# Reading a nanobody interface, edit by edit

An arginine sits on a strand of the target, a cyanobacterial DUF6883 domain-containing protein, offering hydrogen bonds at its tip and a long stem to pack against. The binder is a 126-residue nanobody. All structures and binding outcomes here are computer predictions, and none is a measurement.

Target: MKLPYGDQADVKQITDKLQTYSLSLTHPNGKHKARLFRAKLGITINNQDFLITKLREVAAHYKNFELTNSDQYGERYVAVFPMTTTVGTAQILSAWIIRPGETYPRLTSVYPIRN

Starting nanobody: QVQLVESGGGLVQPGGSLRLSCAASGSTFSDKYMGWYRQAPGKQRELVAHIDSDGNTYYADSVKGRFTISRDNAKNTVYLQMNSLKPEDTAVYYCNEPLYPGGGDFDPETIYVLSWGQGTQVTVSS

Numbering runs sequentially along each chain rather than following an antibody scheme. The starting design relies largely on CDR3, whose P108, E109 and I111 make backbone hydrogen bonds to that arginine, target R76. Every edit is to the binder, and each candidate is built from and compared with the incumbent, the best design so far.

## Candidate 1

Q: CDR1's D31 has no steady contact. In CDR3, G104 grazes target N29, while E109 bonds to target R76, packs on I97 and salt-bridges R99. What does D31H+G104L+E109M do?

A: Predicted binding is reduced, and no reliable pose emerges. Methionine cannot form the salt bridge, a possible cause, though any of the edits could contribute.

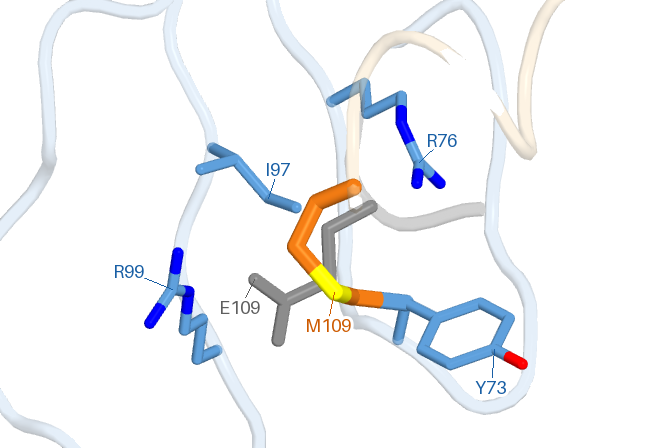
E109M near target Y73, R76, I97 and R99, with the old side chain gray, the new one orange and target residues blue. Here and below, any dashes link polar atoms that lie close in one sampled model; the text goes by what most predictions agree on, which may be fewer bonds.

## Candidate 2

Q: In CDR3, L99 packs on target Y111 and T110 has no lasting partner. How does L99F+T110H fare?

A: The modelled interface improves, making this the incumbent. F99 rests on target L93, H110 reaches target T108, and framework Q44 gains a hydrogen bond to target D71's backbone. The larger rings may fill spare room, but their contributions cannot be separated.

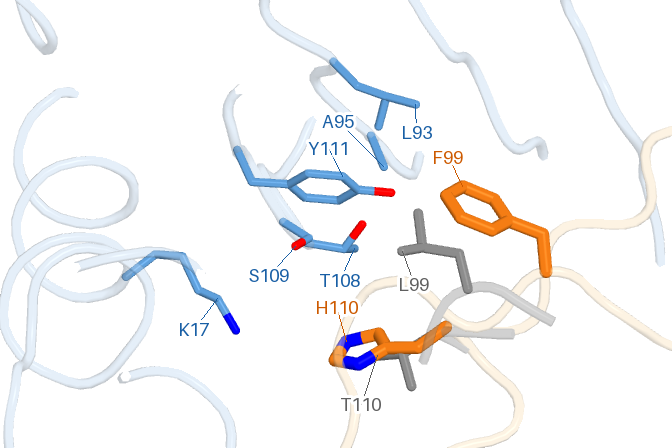
L99F+T110H with target K17, L93, T108 and Y111.

## Candidate 3

Q: CDR2's Y58 hydrogen-bonds to target Y73, and CDR3's V113 packs on target N69 and bonds to it through the backbone. What follows from Y58F+V113E?

A: Predicted binding is greatly reduced, with no dependable pose. Phenylalanine lacks tyrosine's hydrogen-bonding hydroxyl, and glutamate puts charge where valine packs. Either could be costly.

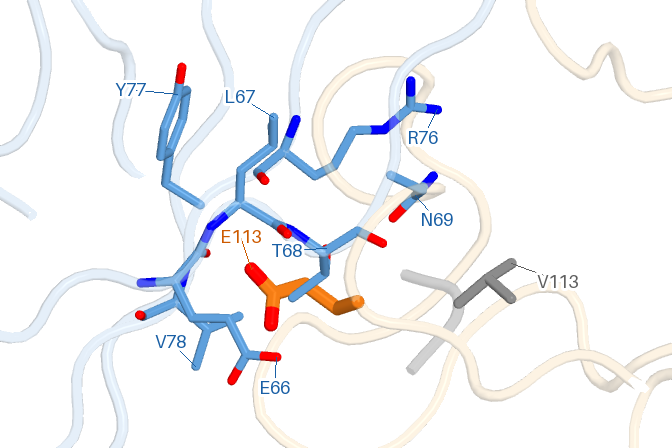
V113E laid onto the incumbent's pose, near target T68, N69 and R76.

## Candidate 4

Q: In CDR3, F99 touches target L93, and I111's backbone bonds to target N69 and R76. Y112 packs on target R76, V78, A95 and W96, hydrogen-bonding to W96's backbone and T108. What about F99W+I111Y+Y112N?

A: The modelled interface deteriorates sharply, leaving the pose uncertain. Small, polar asparagine probably covers this largely nonpolar patch poorly, although the two enlarged side chains may also interfere.

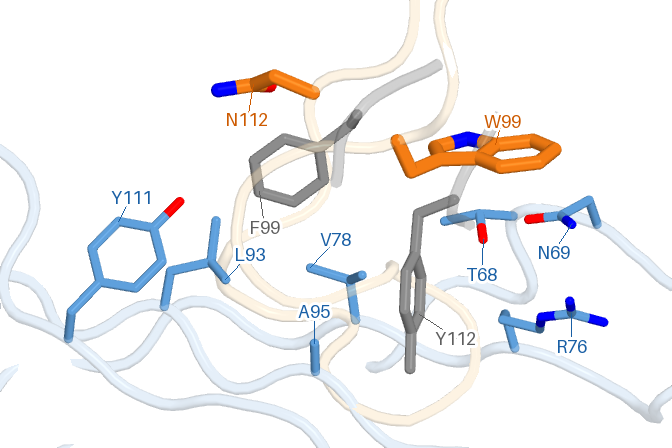
Y112N+F99W laid onto the incumbent's pose, near target R76, V78, L93 and A95.

## Candidate 5

Q: CDR3's P101 packs on target S109 and makes backbone hydrogen bonds to it and target K33. What does P101D bring?

A: Predicted binding is improved, and the edit is carried forward. D101 salt-bridges target K33, hydrogen-bonds to target Y21 and S109, and packs on all three. H110 gains bonds to target K17 and T108's backbone. A carboxylate seems well suited to this corner of lysines and hydroxyls, outweighing the loss of F99's contact with target L93 and of backbone bonds from binder G102 and E109.

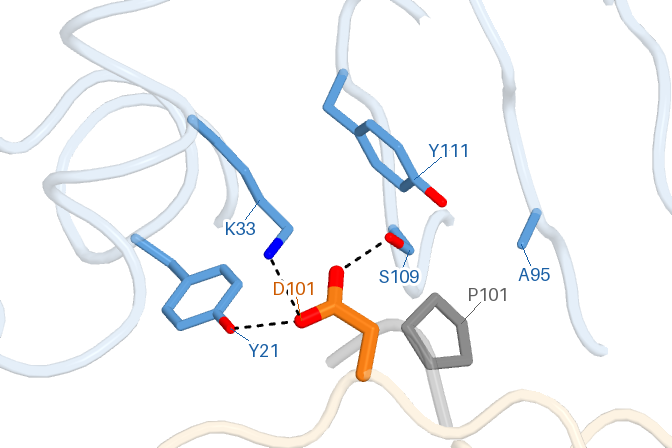
P101D with target Y21, K33 and S109.

## Candidate 6

Q: CDR1's Y33 and CDR3's Y100 lack steady contacts, while F99 now lies against target Y111. What happens with Y33Q+F99G+Y100G?

A: The trio is predicted to strengthen binding and joins the incumbent. Q33 and G99 have no steady partners, and G100 only brushes target K33 and S109. However, D101 adds a salt bridge to target K17, G104's backbone bonds to target N29, and E109 packs on target Y73. Hydrogen bonds to target Y21 and the backbones of T108 and W96 disappear. The glycines may let the loop settle differently, though no edit is isolated.

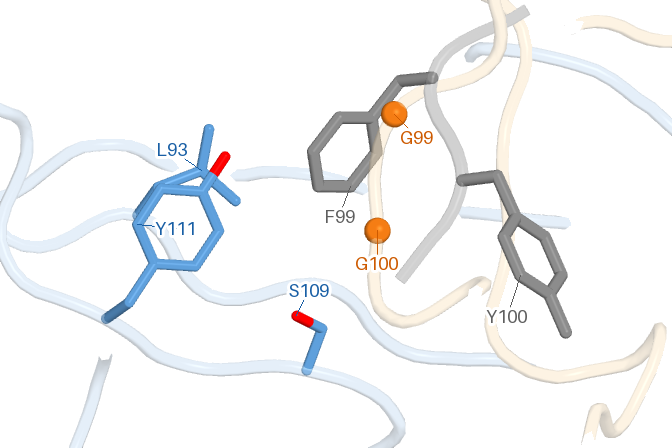
F99G+Y100G with target L93, S109 and Y111.

## Candidate 7

Q: In CDR3, G103 skims target Y21 and N29, and Y112 packs on target R76, V78, L93 and A95. How does G103Q+Y112F compare?

A: The modelled interface improves, so both edits stay. Q103 packs on target N29, though G104 loses its bond there. F112 keeps the same four partners. The added packing may help, as may shedding a hydroxyl that no longer has a steady hydrogen bond to the target.

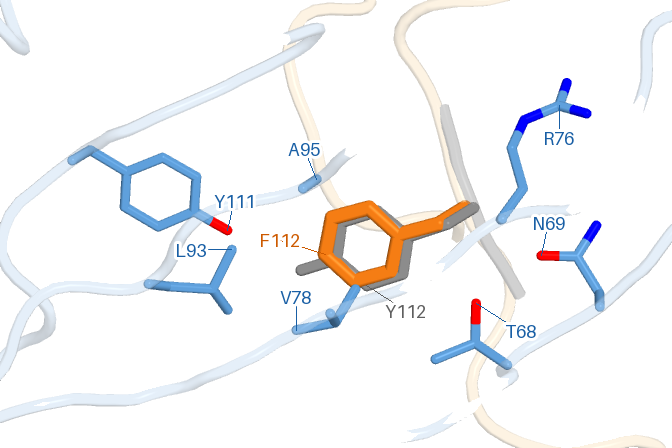
Y112F with target R76, V78, L93 and A95.

## Candidate 8

Q: Within CDR3, D101 salt-bridges target K17 and K33, Q103 touches target N29, and H110 bonds to target K17 and packs on T108. What does D101P+Q103G+H110G do?

A: It is predicted to weaken binding severely, and no trustworthy pose is found. All three contacting side chains are replaced, including both partners of target K17, which plausibly loosens this side of the loop.

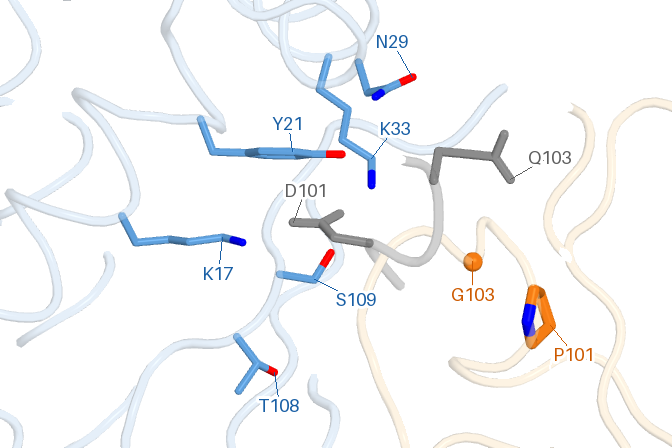
D101P+Q103G laid onto the incumbent's pose, near target K17, Y21, N29 and K33.

## Candidate 9

Q: CDR2's Y58 hydrogen-bonds to target Y73. What is the effect of Y58M?

A: Predicted binding is much reduced. M58 makes only glancing contact with target Y73. This lone edit suggests that tyrosine's hydroxyl, perhaps positioned by its rigid ring, matters here.

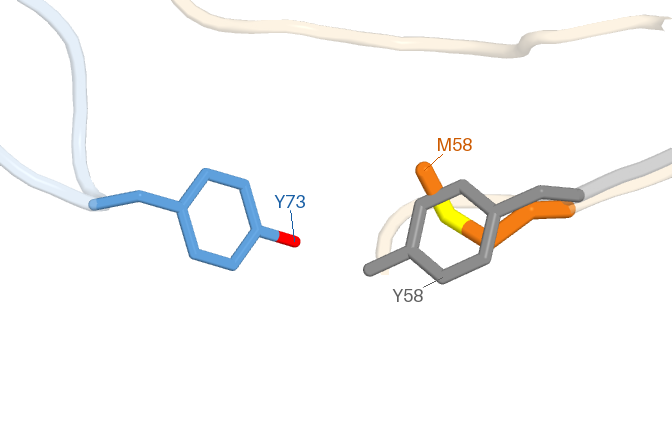
Y58M with target Y73.

## Candidate 10

Q: CDR3's G104 only brushes target N29. How does G104F fare?

A: The modelled interface deteriorates markedly. F104 finds no steady partner. D101 gains backbone bonds to target Y21 and S109 and packing on Y111, but loses its salt bridge to target K33. Framework Q44 loses its packing on target D71, and L47 its bond to target Q72. Glycine may permit a loop shape that phenylalanine disfavors.

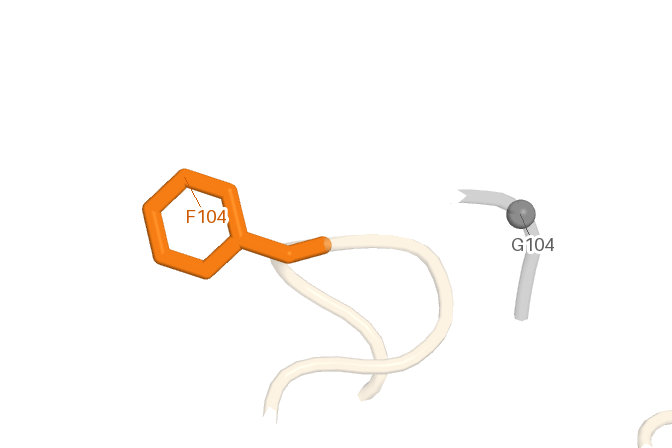
G104F, with the old binder laid onto the new pose and no target residue near enough to draw.

## Candidate 11

Q: In CDR3, P108 packs on target Y73 and V113 on target N69, while their backbones bond to target R76 and N69 respectively. What about P108Y+V113L?

A: Predicted binding is heavily reduced, without a credible pose. Both side chains grow and proline's rigidity is lost, which might disturb the backbone's fit along the target.

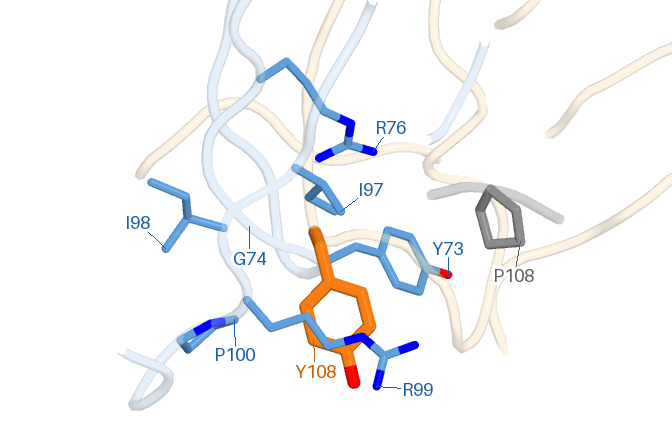
P108Y laid onto the incumbent's pose, near target Y73, R76, I97 and R99.

## Candidate 12

Q: CDR1's Q33 has no steady contact, while CDR3's D101 engages target K17, Y21, K33 and S109. What comes of Q33Y+D101P?

A: The pair is predicted to weaken binding greatly. The pose shifts, with P101 packing on target L36 and Y111 and bonding to target K33 through its backbone. Framework contacts with target D71, Q72 and Y73 are lost. Binder Y33 still has no steady partner, so the missing carboxylate is the likelier cause.

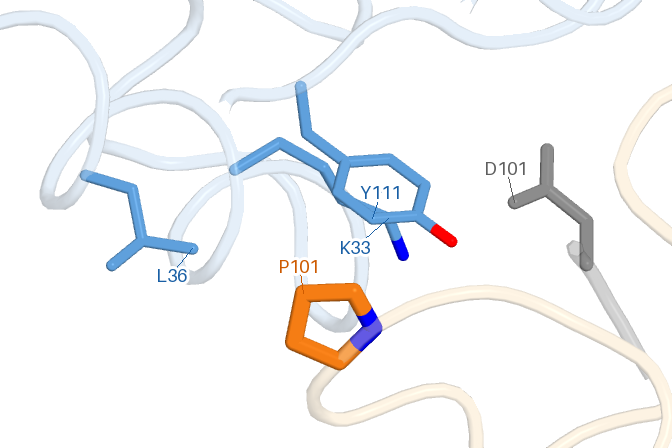
D101P near target K33, L36 and Y111, with the old binder laid onto the new pose.

## Candidate 13

Q: In CDR3, D101 pairs with target K17 and K33, G104 grazes target N29, and E109 packs on target Y73 and I97 while salt-bridging R99. What does D101S+G104D+E109D do?

A: The modelled interface deteriorates badly, and no pose is convincing. Serine has no charge, position 104 loses flexibility, and the shorter D109 may not reach target R99. Their shares are unknown.

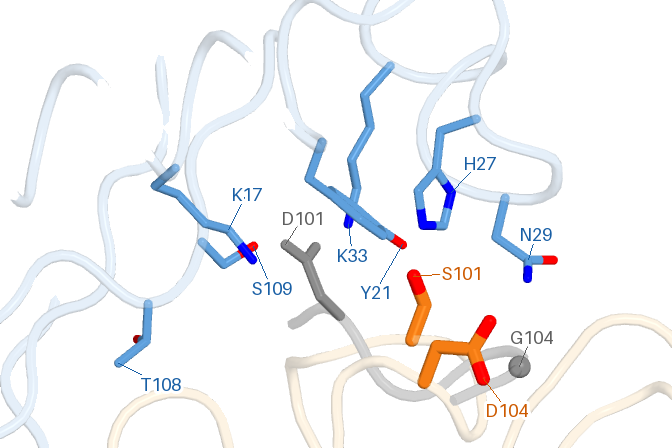
D101S+G104D laid onto the incumbent's pose, near target K17, Y21, N29 and K33.

## Candidate 14

Q: CDR2's Y58 bonds to target Y73, and CDR3's P108 packs on it while its backbone bonds to target R76. How does Y58H+P108R compare?

A: Predicted binding is far weaker. R108 keeps proline's contacts, but H58 has none that last. D101 and Q103 gain contacts with target Y21, while those with target K17 from H110, D71 from Q44 and T68 from L114 vanish. Histidine may be too short, and arginine may sit poorly beside target R76.

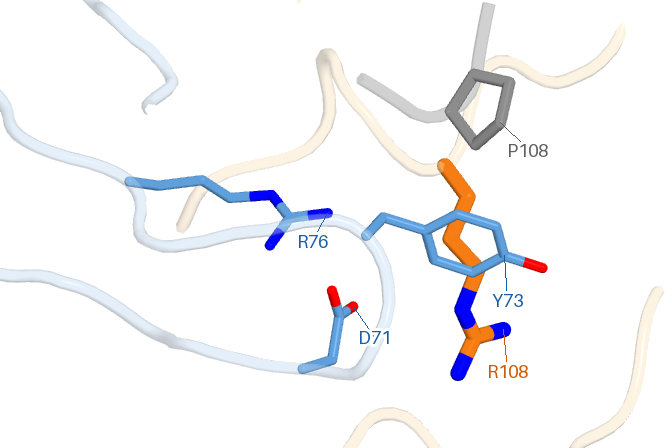
P108R with target D71, Y73 and R76.

## Candidate 15

Q: CDR3's P108 and I111 both bond to target R76 through their backbones, and P108 packs on target Y73. What happens with P108Y+I111M?

A: Predicted binding is strongly reduced. The new residues retain those contacts, so the local picture does not explain it. Binder Q44, Q103 and L114 lose their packing on target D71, N29 and T68 respectively, suggesting a subtly altered fit.

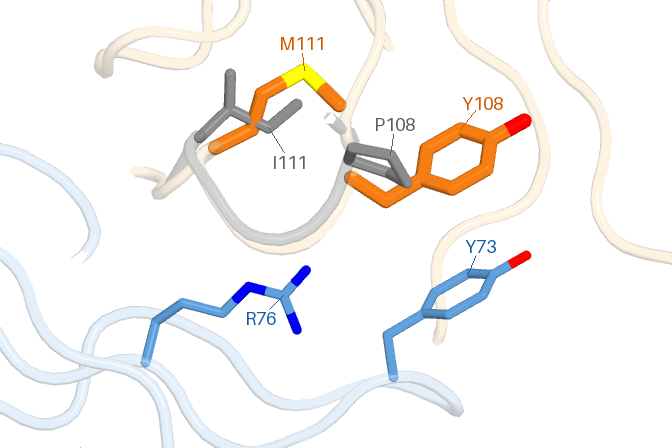
P108Y+I111M with target Y73 and R76.

## Candidate 16

Q: In CDR3, H110 bonds to target K17 and packs on T108, and I111's backbone bonds to target R76. What follows from H110N+I111D?

A: The modelled interface deteriorates steeply, with no reliable pose. Asparagine offers less packing surface than histidine, and aspartate is less suited than isoleucine to an extended backbone. Either may matter.

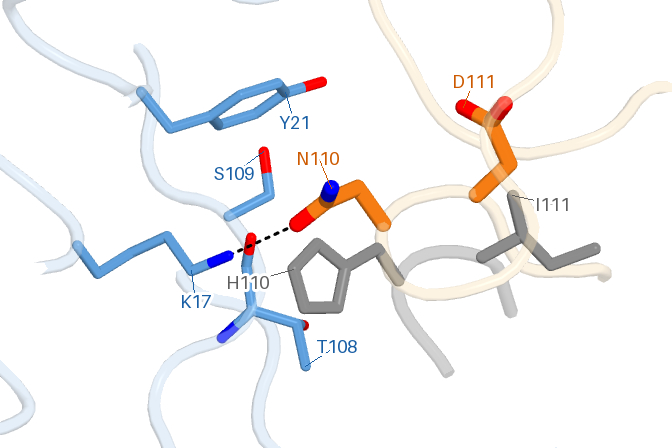
H110N+I111D laid onto the incumbent's pose, near target K17, Y21, T108 and S109.

## Candidate 17

Q: CDR3's D101 salt-bridges target K17 and K33, and G104 lightly touches target N29. What does D101N+G104A do?

A: It is predicted to weaken binding substantially. N101 packs on target Y21 and hydrogen-bonds to target K33 and T108's backbone, but both salt bridges go, as does H110's bond to target K17. A104 still only grazes target N29. The lost charge is a likely cause, though alanine may also restrict the loop.

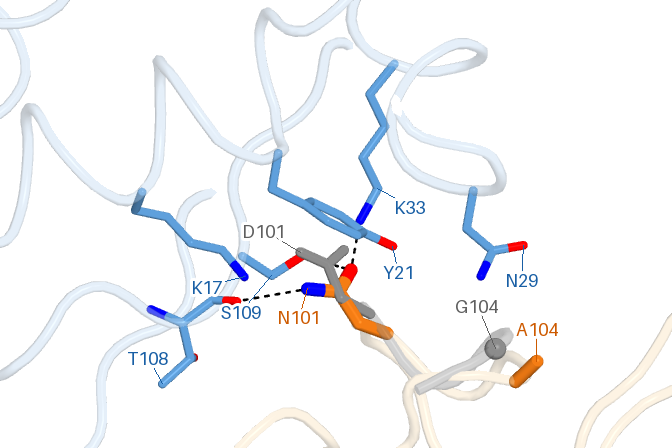
D101N+G104A with target K17, Y21, N29 and K33.

## What this target wants

The best design is candidate 7, carrying Y33Q+L99G+Y100G+P101D+G103Q+T110H+Y112F. Its predicted binding is greatly improved over the start, and its interface is modelled with confidence.

Final nanobody: QVQLVESGGGLVQPGGSLRLSCAASGSTFSDKQMGWYRQAPGKQRELVAHIDSDGNTYYADSVKGRFTISRDNAKNTVYLQMNSLKPEDTAVYYCNEPGGDGQGDFDPEHIFVLSWGQGTQVTVSS

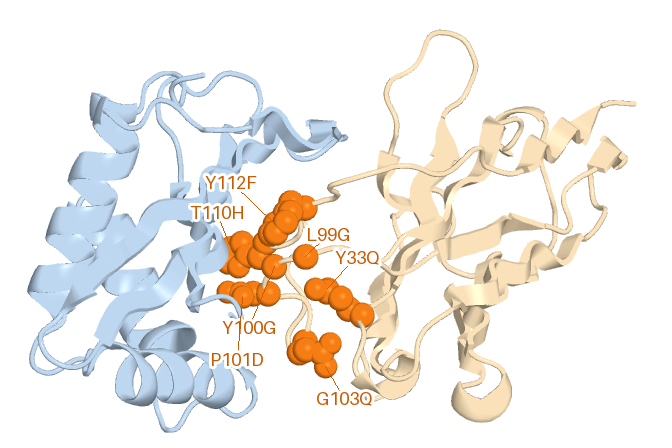
The whole final complex, with the target pale blue, the binder pale orange and side chains that differ from the start as orange spheres.

The predictions favor an acid at binder position 101, facing target K17 and K33, tyrosine at 58 to bond with target Y73, and flexible glycine at 104. Single edits support these three choices.

Grouped edits give weaker evidence for the rest. The favored binder has F112's ring on target R76, V78, L93 and A95, E109 reaching target R99, H110 beside target K17 and T108, and Q103 on target N29. Its P108, I111 and V113 supply backbone bonds to target R76 and N69, while L114 and framework Q44 and L47 extend the footprint. Binder positions 99 and 100 need no large side chains.

The predictions argue against neutralizing binder D101 or E109, replacing Y58 or G104, putting a small polar residue at 112, or adding bulk or charge at 108, 111 and 113.